Scientist: The target is a protein containing a HicB-like antitoxin domain, and the binder is an antibody Fv.

Target sequence: MKILSYRILLKKEAEGGYTVIVPLLPGCVTYGDTMEEAIKMAKEAIQLYIESLQEHGEEIPSEEETMEYTLTVEI

Starting design: VH: QVQLVQSGAEVKKPGASVKVSCKAFGYTFTNSYIHWVRQAPGQGLEWVGWINAKYGTTNYAQKFQGRVTMTRDTSISTAYMELSRLRSDDTAVYYCARKRVSGSGLDIWGQGTMVTVSS VL: DIQMTQSPSSVSASVGDRVTIACRASESVYNIVNWYQQRPGKAPQLLIYAANRLHSGVPSRFSGSGSGTDFTLTINSLQPEDFATYYCQQSLSRRWTFGGGTKLEIK

Backbone model:
Amino acid sequence: MKILSYRILLKKEAEGGYTVIVPLLPGCVTYGDTMEEAIKMAKEAIQLYIESLQEHGEEIPSEEETMEYTLTVEI
Amino acid sequence: QVQLVQSGAEVKKPGASVKVSCKAFGYTFTNSYIHWVRQAPGQGLEWVGWINAKYGTTNYAQKFQGRVTMTRDTSISTAYMELSRLRSDDTAVYYCARKRVSGSGLDIWGQGTMVTVSS
Amino acid sequence: DIQMTQSPSSVSASVGDRVTIACRASESVYNIVNWYQQRPGKAPQLLIYAANRLHSGVPSRFSGSGSGTDFTLTINSLQPEDFATYYCQQSLSRRWTFGGGTKLEIK
Repeated sequence: MKILSYRILLKKEAEGGYTVIVPLLPGCVTYGDTMEEAIKMAKEAIQLYIESLQEHGEEIPSEEETMEYTLTVEI
Repeated sequence: QVQLVQSGAEVKKPGASVKVSCKAFGYTFTNSYIHWVRQAPGQGLEWVGWINAKYGTTNYAQKFQGRVTMTRDTSISTAYMELSRLRSDDTAVYYCARKRVSGSGLDIWGQGTMVTVSS
Repeated sequence: DIQMTQSPSSVSASVGDRVTIACRASESVYNIVNWYQQRPGKAPQLLIYAANRLHSGVPSRFSGSGSGTDFTLTINSLQPEDFATYYCQQSLSRRWTFGGGTKLEIK
């Protein structure tokens, strides 16, 4: 059993619901009608994504040593 | 060799239904989404929807909601698209295409299935 | 739905030329844009994903750039096999959308 952690970004859709982006996993994008559903779908999508990488012998990206900041700038 | 092979051309009358198949070879079918994209003669590409091959969940373009049904049979690595209440403006080549779960974009395309709707 | 607007709709060029094709999204799609090539009578083929990453087997004369709403596909030193129609496509939103296409013709 391995435990991996990935950051997710949730974007509220104008038409309702949430799109979830996994920044470190290109093409891992999911959707849910509620935030809770979107997070659940993202977990399943990430698990399947990692399993696919393993099956193809591809490197699994790691969030180890990743730091996150939010900066406010004036333009 | 990774490929998607689609069923043959279909000629239908308005009001009928068509079911196109898309069989996957050379990769683990359940590690993918199957998208359907159509192209009317002389026109651009139009996204119809996708099916998650593992879970069977679907997502359709608004234009096709209520008329399209996407299914799959994992035991034979095959996806299906059924379009009902056909109209003449549904005449197009219908492609299936793979999005790898761990990839971006549609990296493998079927050969296309011409569906002609005429009275 | 997110609109993808391509320009120009067609371009005429010679072997050896550099061609740039533009694509604009109606709202930010981050870098989640793909480019496809479609030769006459053939299925489309993936060229670029994630705005600027070459798909396996795609020649290095193809490149992509952009983020947010403005994206470009550049073909350096055109070859005879590059005369085709090119489509951009966003895969961010629930419902995927393609640009209208750009037909690249030999001059």

Where does the antibody sit?

Colleague: Across a surface of helices, strands and loops that mixes charged and nonpolar side chains. The structures and the effects on binding all come from computation, not measurement. Residues are numbered sequentially along each chain, without an antibody numbering scheme.

Scientist: What happens in the first trial, heavy-chain R100E with light-chain R53N?

Colleague: It ties with the start in silico, so neither mutation is kept. Heavy-chain R100 forms a salt bridge with target E58, whereas glutamate only grazes target H56. Light-chain position 53 loses its faint contact with target P26, and heavy-chain S104 loses its hydrogen bond to the target's G27 backbone. Apparently the salt bridge is dispensable.

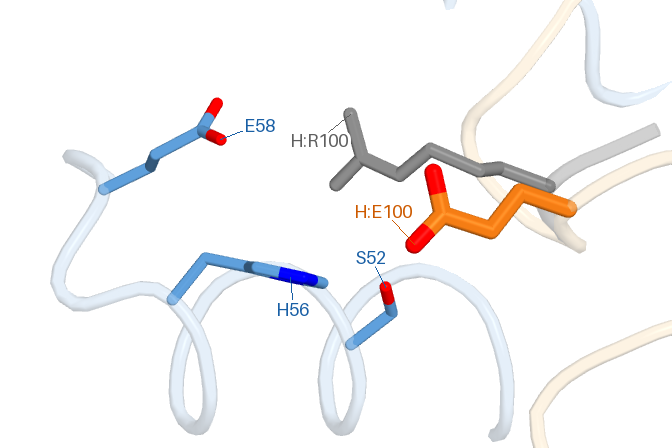
Heavy-chain R100E near target S52, H56 and E58, with the old side chain gray, the new one orange and target residues blue. Throughout, dashed lines are the polar contacts of just the one model drawn; the text follows the consensus of the predictions, so the two can differ.

Scientist: And light-chain R53Y?

Colleague: The prediction is about level, and the start stays. The arginine, in CDR-L2, only brushes target P26, so there may be little to lose. The tyrosine cannot be placed reliably.

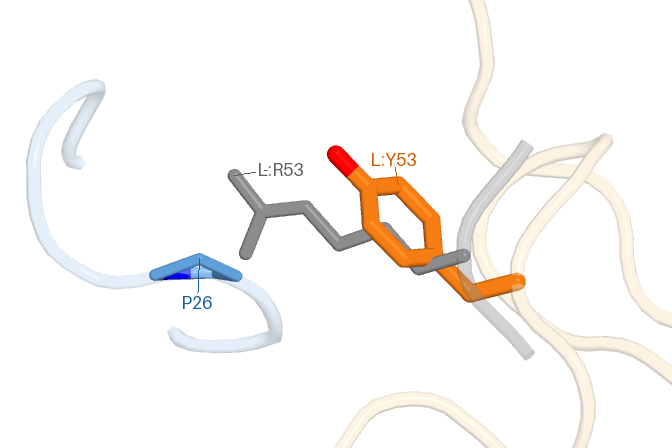
Light-chain R53Y beside target P26.

Scientist: What about heavy-chain T28N with light-chain S91A?

Colleague: That pair comes out ahead in the prediction and becomes the best design so far. In CDR-H1, the threonine's hydrogen bond to target E55 gives way to a glancing contact. In CDR-L3, alanine skims target V29 just as serine does. These contacts don't explain the gain, and neither mutation can be credited alone.

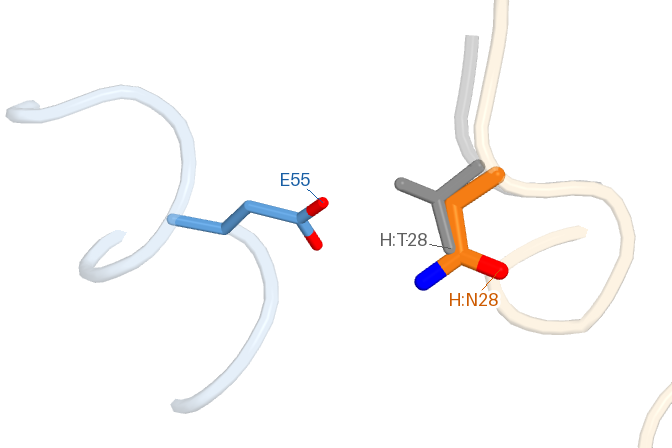
Heavy-chain T28N beside target E55.

Scientist: How does light-chain S93P/R94Y do on that background?

Colleague: It underperforms badly in silico and is dropped. Light-chain S93 lightly touches target E13 and T19, while its neighbor R94 lies against target Y31, hydrogen-bonds to it and pairs with target D33. The variant's arrangement is uncertain. Losing the positive charge could hurt, as could constraining CDR-L3 with proline.

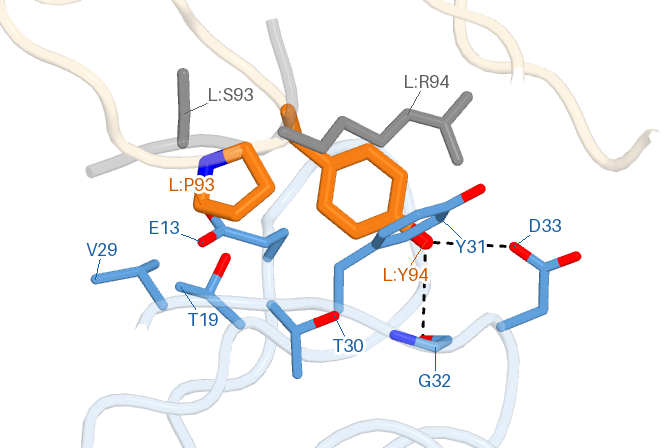
Light-chain S93P/R94Y with target E13, T19, Y31 and D33.

Scientist: And heavy-chain S102M/S104L, in CDR-H3?

Colleague: The pair comes out behind in the prediction, so both serines stay. Heavy-chain S102 nestles against target Y49 and L53 and hydrogen-bonds to target S52 and, through its backbone, Y49. Heavy-chain S104 bonds to the target's G27 backbone. The replacements have no dependable placement, but bulky side chains without hydroxyls may fit this close approach poorly.

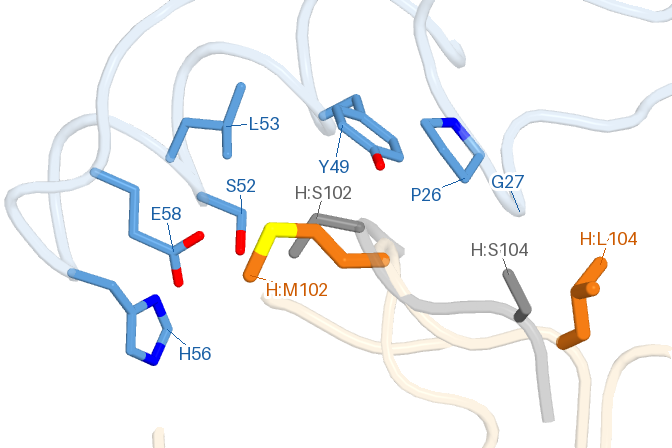
Heavy-chain S102M/S104L with target G27, Y49, S52 and L53.

Scientist: What does heavy-chain R100K with light-chain S93I give?

Colleague: It underperforms in silico and is set aside. Lysine keeps the charge that pairs with target E58, while isoleucine puts nonpolar bulk near target E13 and T19. The earlier tolerance of heavy-chain R100E casts some suspicion on the isoleucine, but the new contacts are unresolved and neither mutation is isolated.

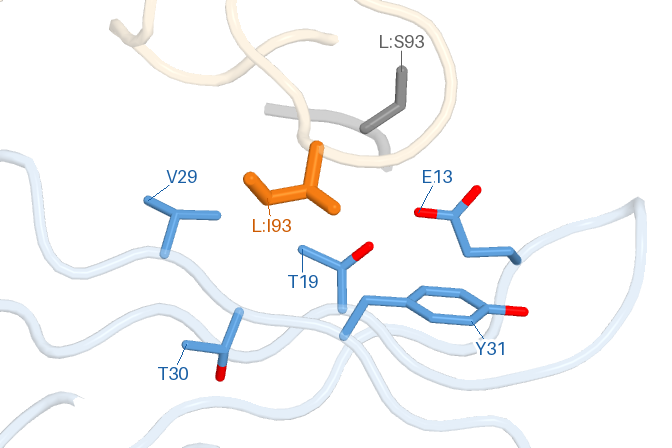
Light-chain S93I, laid onto the earlier design's pose, near target E13, T19 and Y31.

Scientist: What about heavy-chain T57N?

Colleague: It outperforms by a wide margin in silico and becomes the best design so far. This CDR-H2 threonine has no consistent target contact, but asparagine rests against target D33 and hydrogen-bonds to both D33 and E37. Its amide reaches farther than threonine's hydroxyl, which plausibly lets it donate to those carboxylates.

The antibody also shifts. Heavy-chain Y33 gains hydrogen bonds to target T30 and the target's Y31 backbone. Heavy-chain N31 trades its bond to target E55 for contact with target L48, and heavy-chain K54 leaves target L48 and E51. The benefit may come from this whole rearrangement.

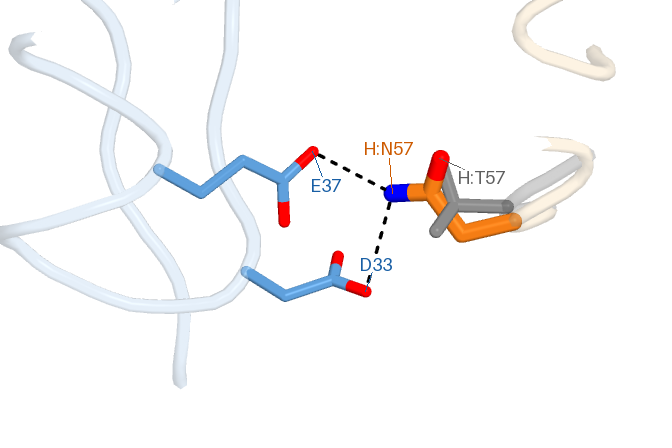
Heavy-chain T57N near target D33 and E37, with the earlier binder laid onto the variant's pose.

Scientist: From there, how does heavy-chain Y33V with light-chain S93T fare?

Colleague: It falls behind in the prediction and is not kept. Heavy-chain Y33, besides its hydrogen bonds, presses against target Y31 and M41, whereas valine makes no lasting contact. Light-chain S93 hydrogen-bonds to target E13 in this pose, and threonine merely leans on it.

Elsewhere, heavy-chain W50 and K99 come off target Y31, and heavy-chain N57 loses its bond to target D33. New salt bridges from light-chain R94 and R95 to target E13 and E15 apparently don't compensate. Either mutation could contribute.

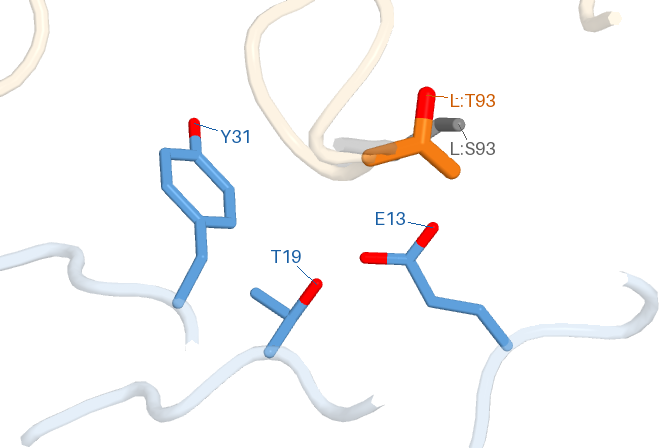
Light-chain S93T with target E13, T19 and Y31.

Scientist: And light-chain R94Y by itself?

Colleague: It comes out far behind in the prediction, so arginine stays. In the best design so far, that arginine lies among target E13, G17, Y18 and Y31, hydrogen-bonds to the target backbone at G16 and G32, and forms a salt bridge with target D33. Its own backbone bonds to target E13. Tyrosine's position is uncertain, but a neutral ring is unlikely to reproduce this network. The mutation is damaging even without the neighboring proline.

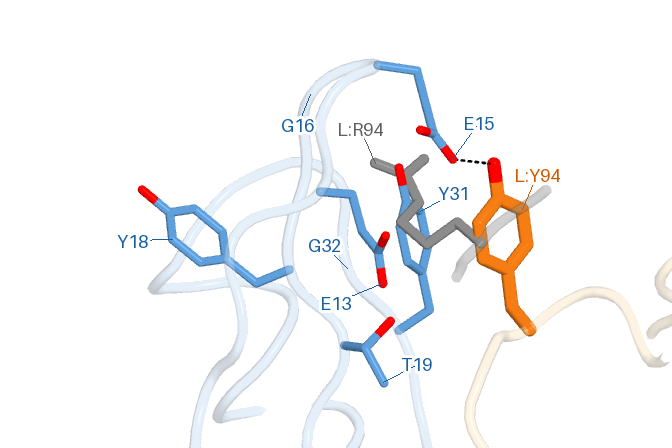
Light-chain R94Y with target E13, G16, Y18, Y31 and G32.

Scientist: What does light-chain R53V do?

Colleague: It makes little difference in silico and is not adopted. Arginine now rests on target P26, and valine hardly reaches it, suggesting that this contact contributes little.

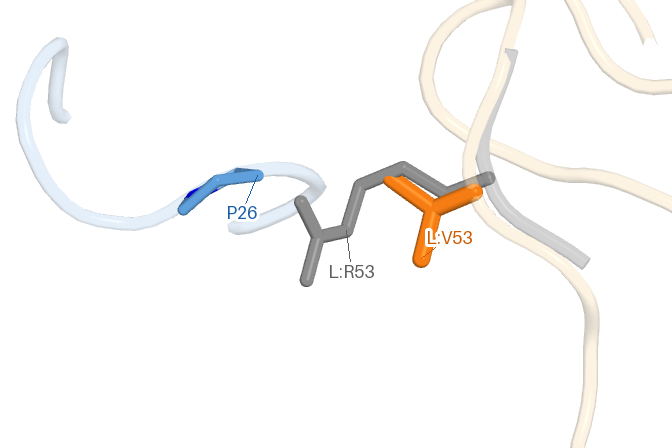
Light-chain R53V beside target P26.

Scientist: How about light-chain R94W?

Colleague: The variant underperforms heavily in silico and is discarded. No reliable pose emerges. Tryptophan offers a broad surface, but lacks arginine's charge for target D33 and its spread of donors for the target backbone, so bulk alone seems insufficient.

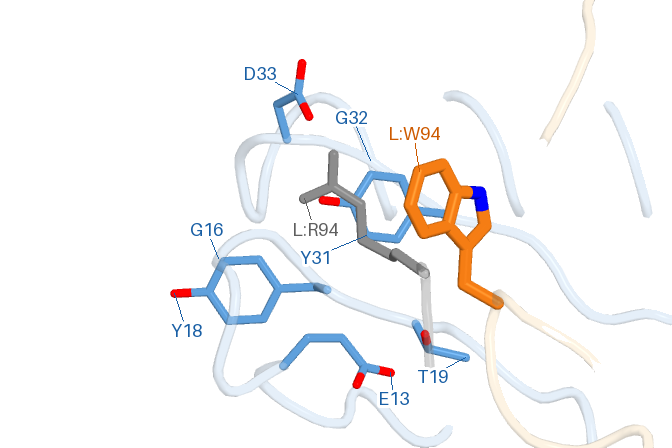
Light-chain R94W with target E13, G16, Y31, G32 and D33.

Scientist: And heavy-chain Y33W/N52G?

Colleague: The prediction puts it far behind, and neither mutation carries forward. Tryptophan keeps none of the tyrosine's contacts with target T30, Y31 and M41, and glycine gives up the asparagine's slight touch on target E37 and M41. The antibody moves: heavy-chain N31 returns to target E55, heavy-chain K54 loses a salt bridge with target E44, and heavy-chain Y55 leaves target K40. The larger ring may not fit, or glycine may loosen CDR-H2.

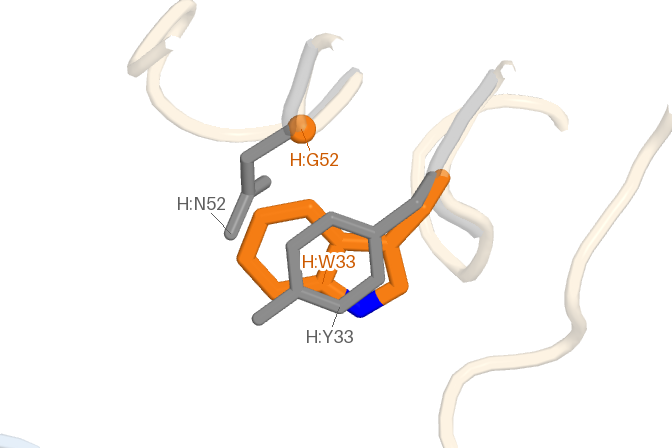
Heavy-chain Y33W/N52G, with the earlier binder laid onto the variant's pose and no target residue near enough to draw.

Scientist: What happens with light-chain Y49F, in the framework?

Colleague: It is roughly even in silico, so tyrosine remains. Either ring sits against target G27, and the hydroxyl appears unnecessary.

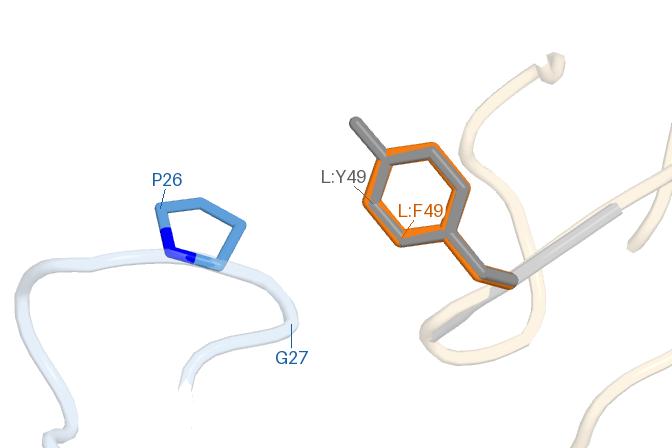
Light-chain Y49F with target P26 and G27.

Scientist: And light-chain R94G?

Colleague: It underperforms sharply in silico and is rejected. The pose is uncertain, but glycine removes the whole side chain that reaches target Y31 and D33. Since both large rings and no side chain fare poorly, the likely common cause is the loss of arginine's own interactions.

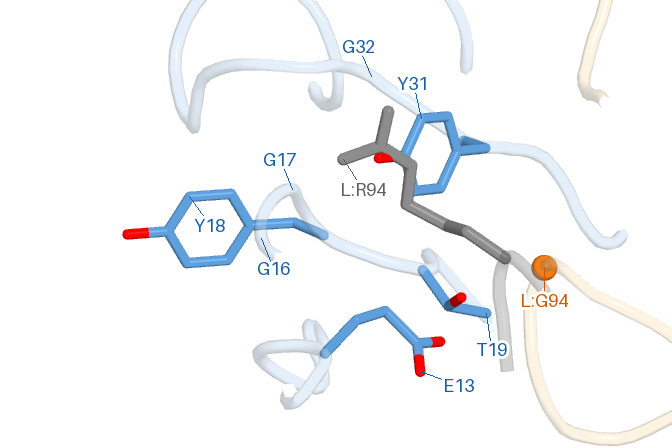
Light-chain R94G with target E13, G16, G17, Y18, Y31 and G32.

Scientist: What about heavy-chain Y55F?

Colleague: It comes out far behind in the prediction, so tyrosine is retained. This CDR-H2 residue lies along target K40, M41 and E44 and hydrogen-bonds to E44. Phenylalanine only grazes target L48. The antibody slides, with heavy-chain N28 and N31 bonding to target E55 and heavy-chain K54 pairing with target E51, while heavy-chain Y33 loses its hydrogen bonds. Unlike the hydroxyl of light-chain Y49, this one has a partner on the target and probably helps hold the pose.

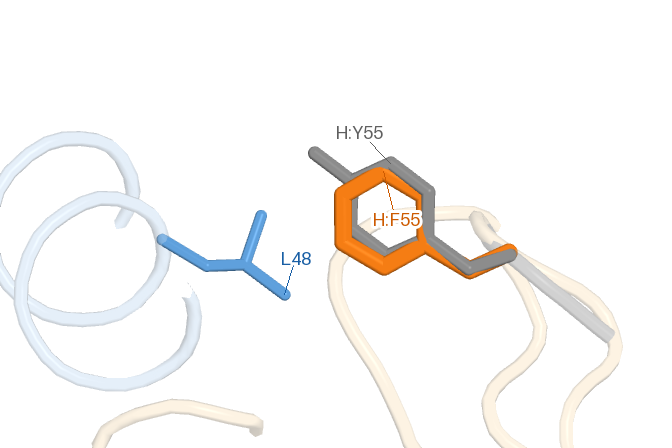
Heavy-chain Y55F near target L48, with the earlier binder laid onto the variant's pose.

Scientist: Which design is best overall?

Colleague: The one with heavy-chain T28N/T57N and light-chain S91A. It far outperforms the start in silico, and its interface is predicted with confidence.

Final design: VH: QVQLVQSGAEVKKPGASVKVSCKAFGYNFTNSYIHWVRQAPGQGLEWVGWINAKYGNTNYAQKFQGRVTMTRDTSISTAYMELSRLRSDDTAVYYCARKRVSGSGLDIWGQGTMVTVSS VL: DIQMTQSPSSVSASVGDRVTIACRASESVYNIVNWYQQRPGKAPQLLIYAANRLHSGVPSRFSGSGSGTDFTLTINSLQPEDFATYYCQQALSRRWTFGGGTKLEIK

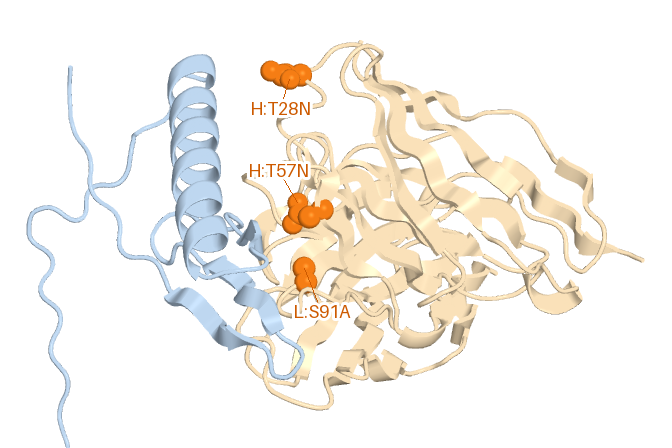
The whole final complex, with the target pale blue, the binder pale orange and side chains that differ from the start as orange spheres.

Scientist: So what does this target want from a binder?

Colleague: The predictions favor hydrogen-bond donors facing its acidic residues, with close packing around target Y31 and M41. The clearest preferences are arginine at light-chain 94 for target D33 and the nearby backbone, asparagine at heavy-chain 57 for target D33 and E37, and tyrosine at heavy-chain 55 for target E44.

Paired mutations support, less directly, tyrosine at heavy-chain 33 and small serines at heavy-chain 102 and 104 and light-chain 93. Heavy-chain V101 and light-chain I32 add nonpolar contacts, though no trial probes them. Light-chain 49 and 53 tolerate the substitutions tried, as does heavy-chain 100 with glutamate in the starting design.

The predictions argue against enlarging the CDR-H3 serines together, replacing light-chain R94 with a ring or glycine, and removing the hydroxyl of heavy-chain Y55.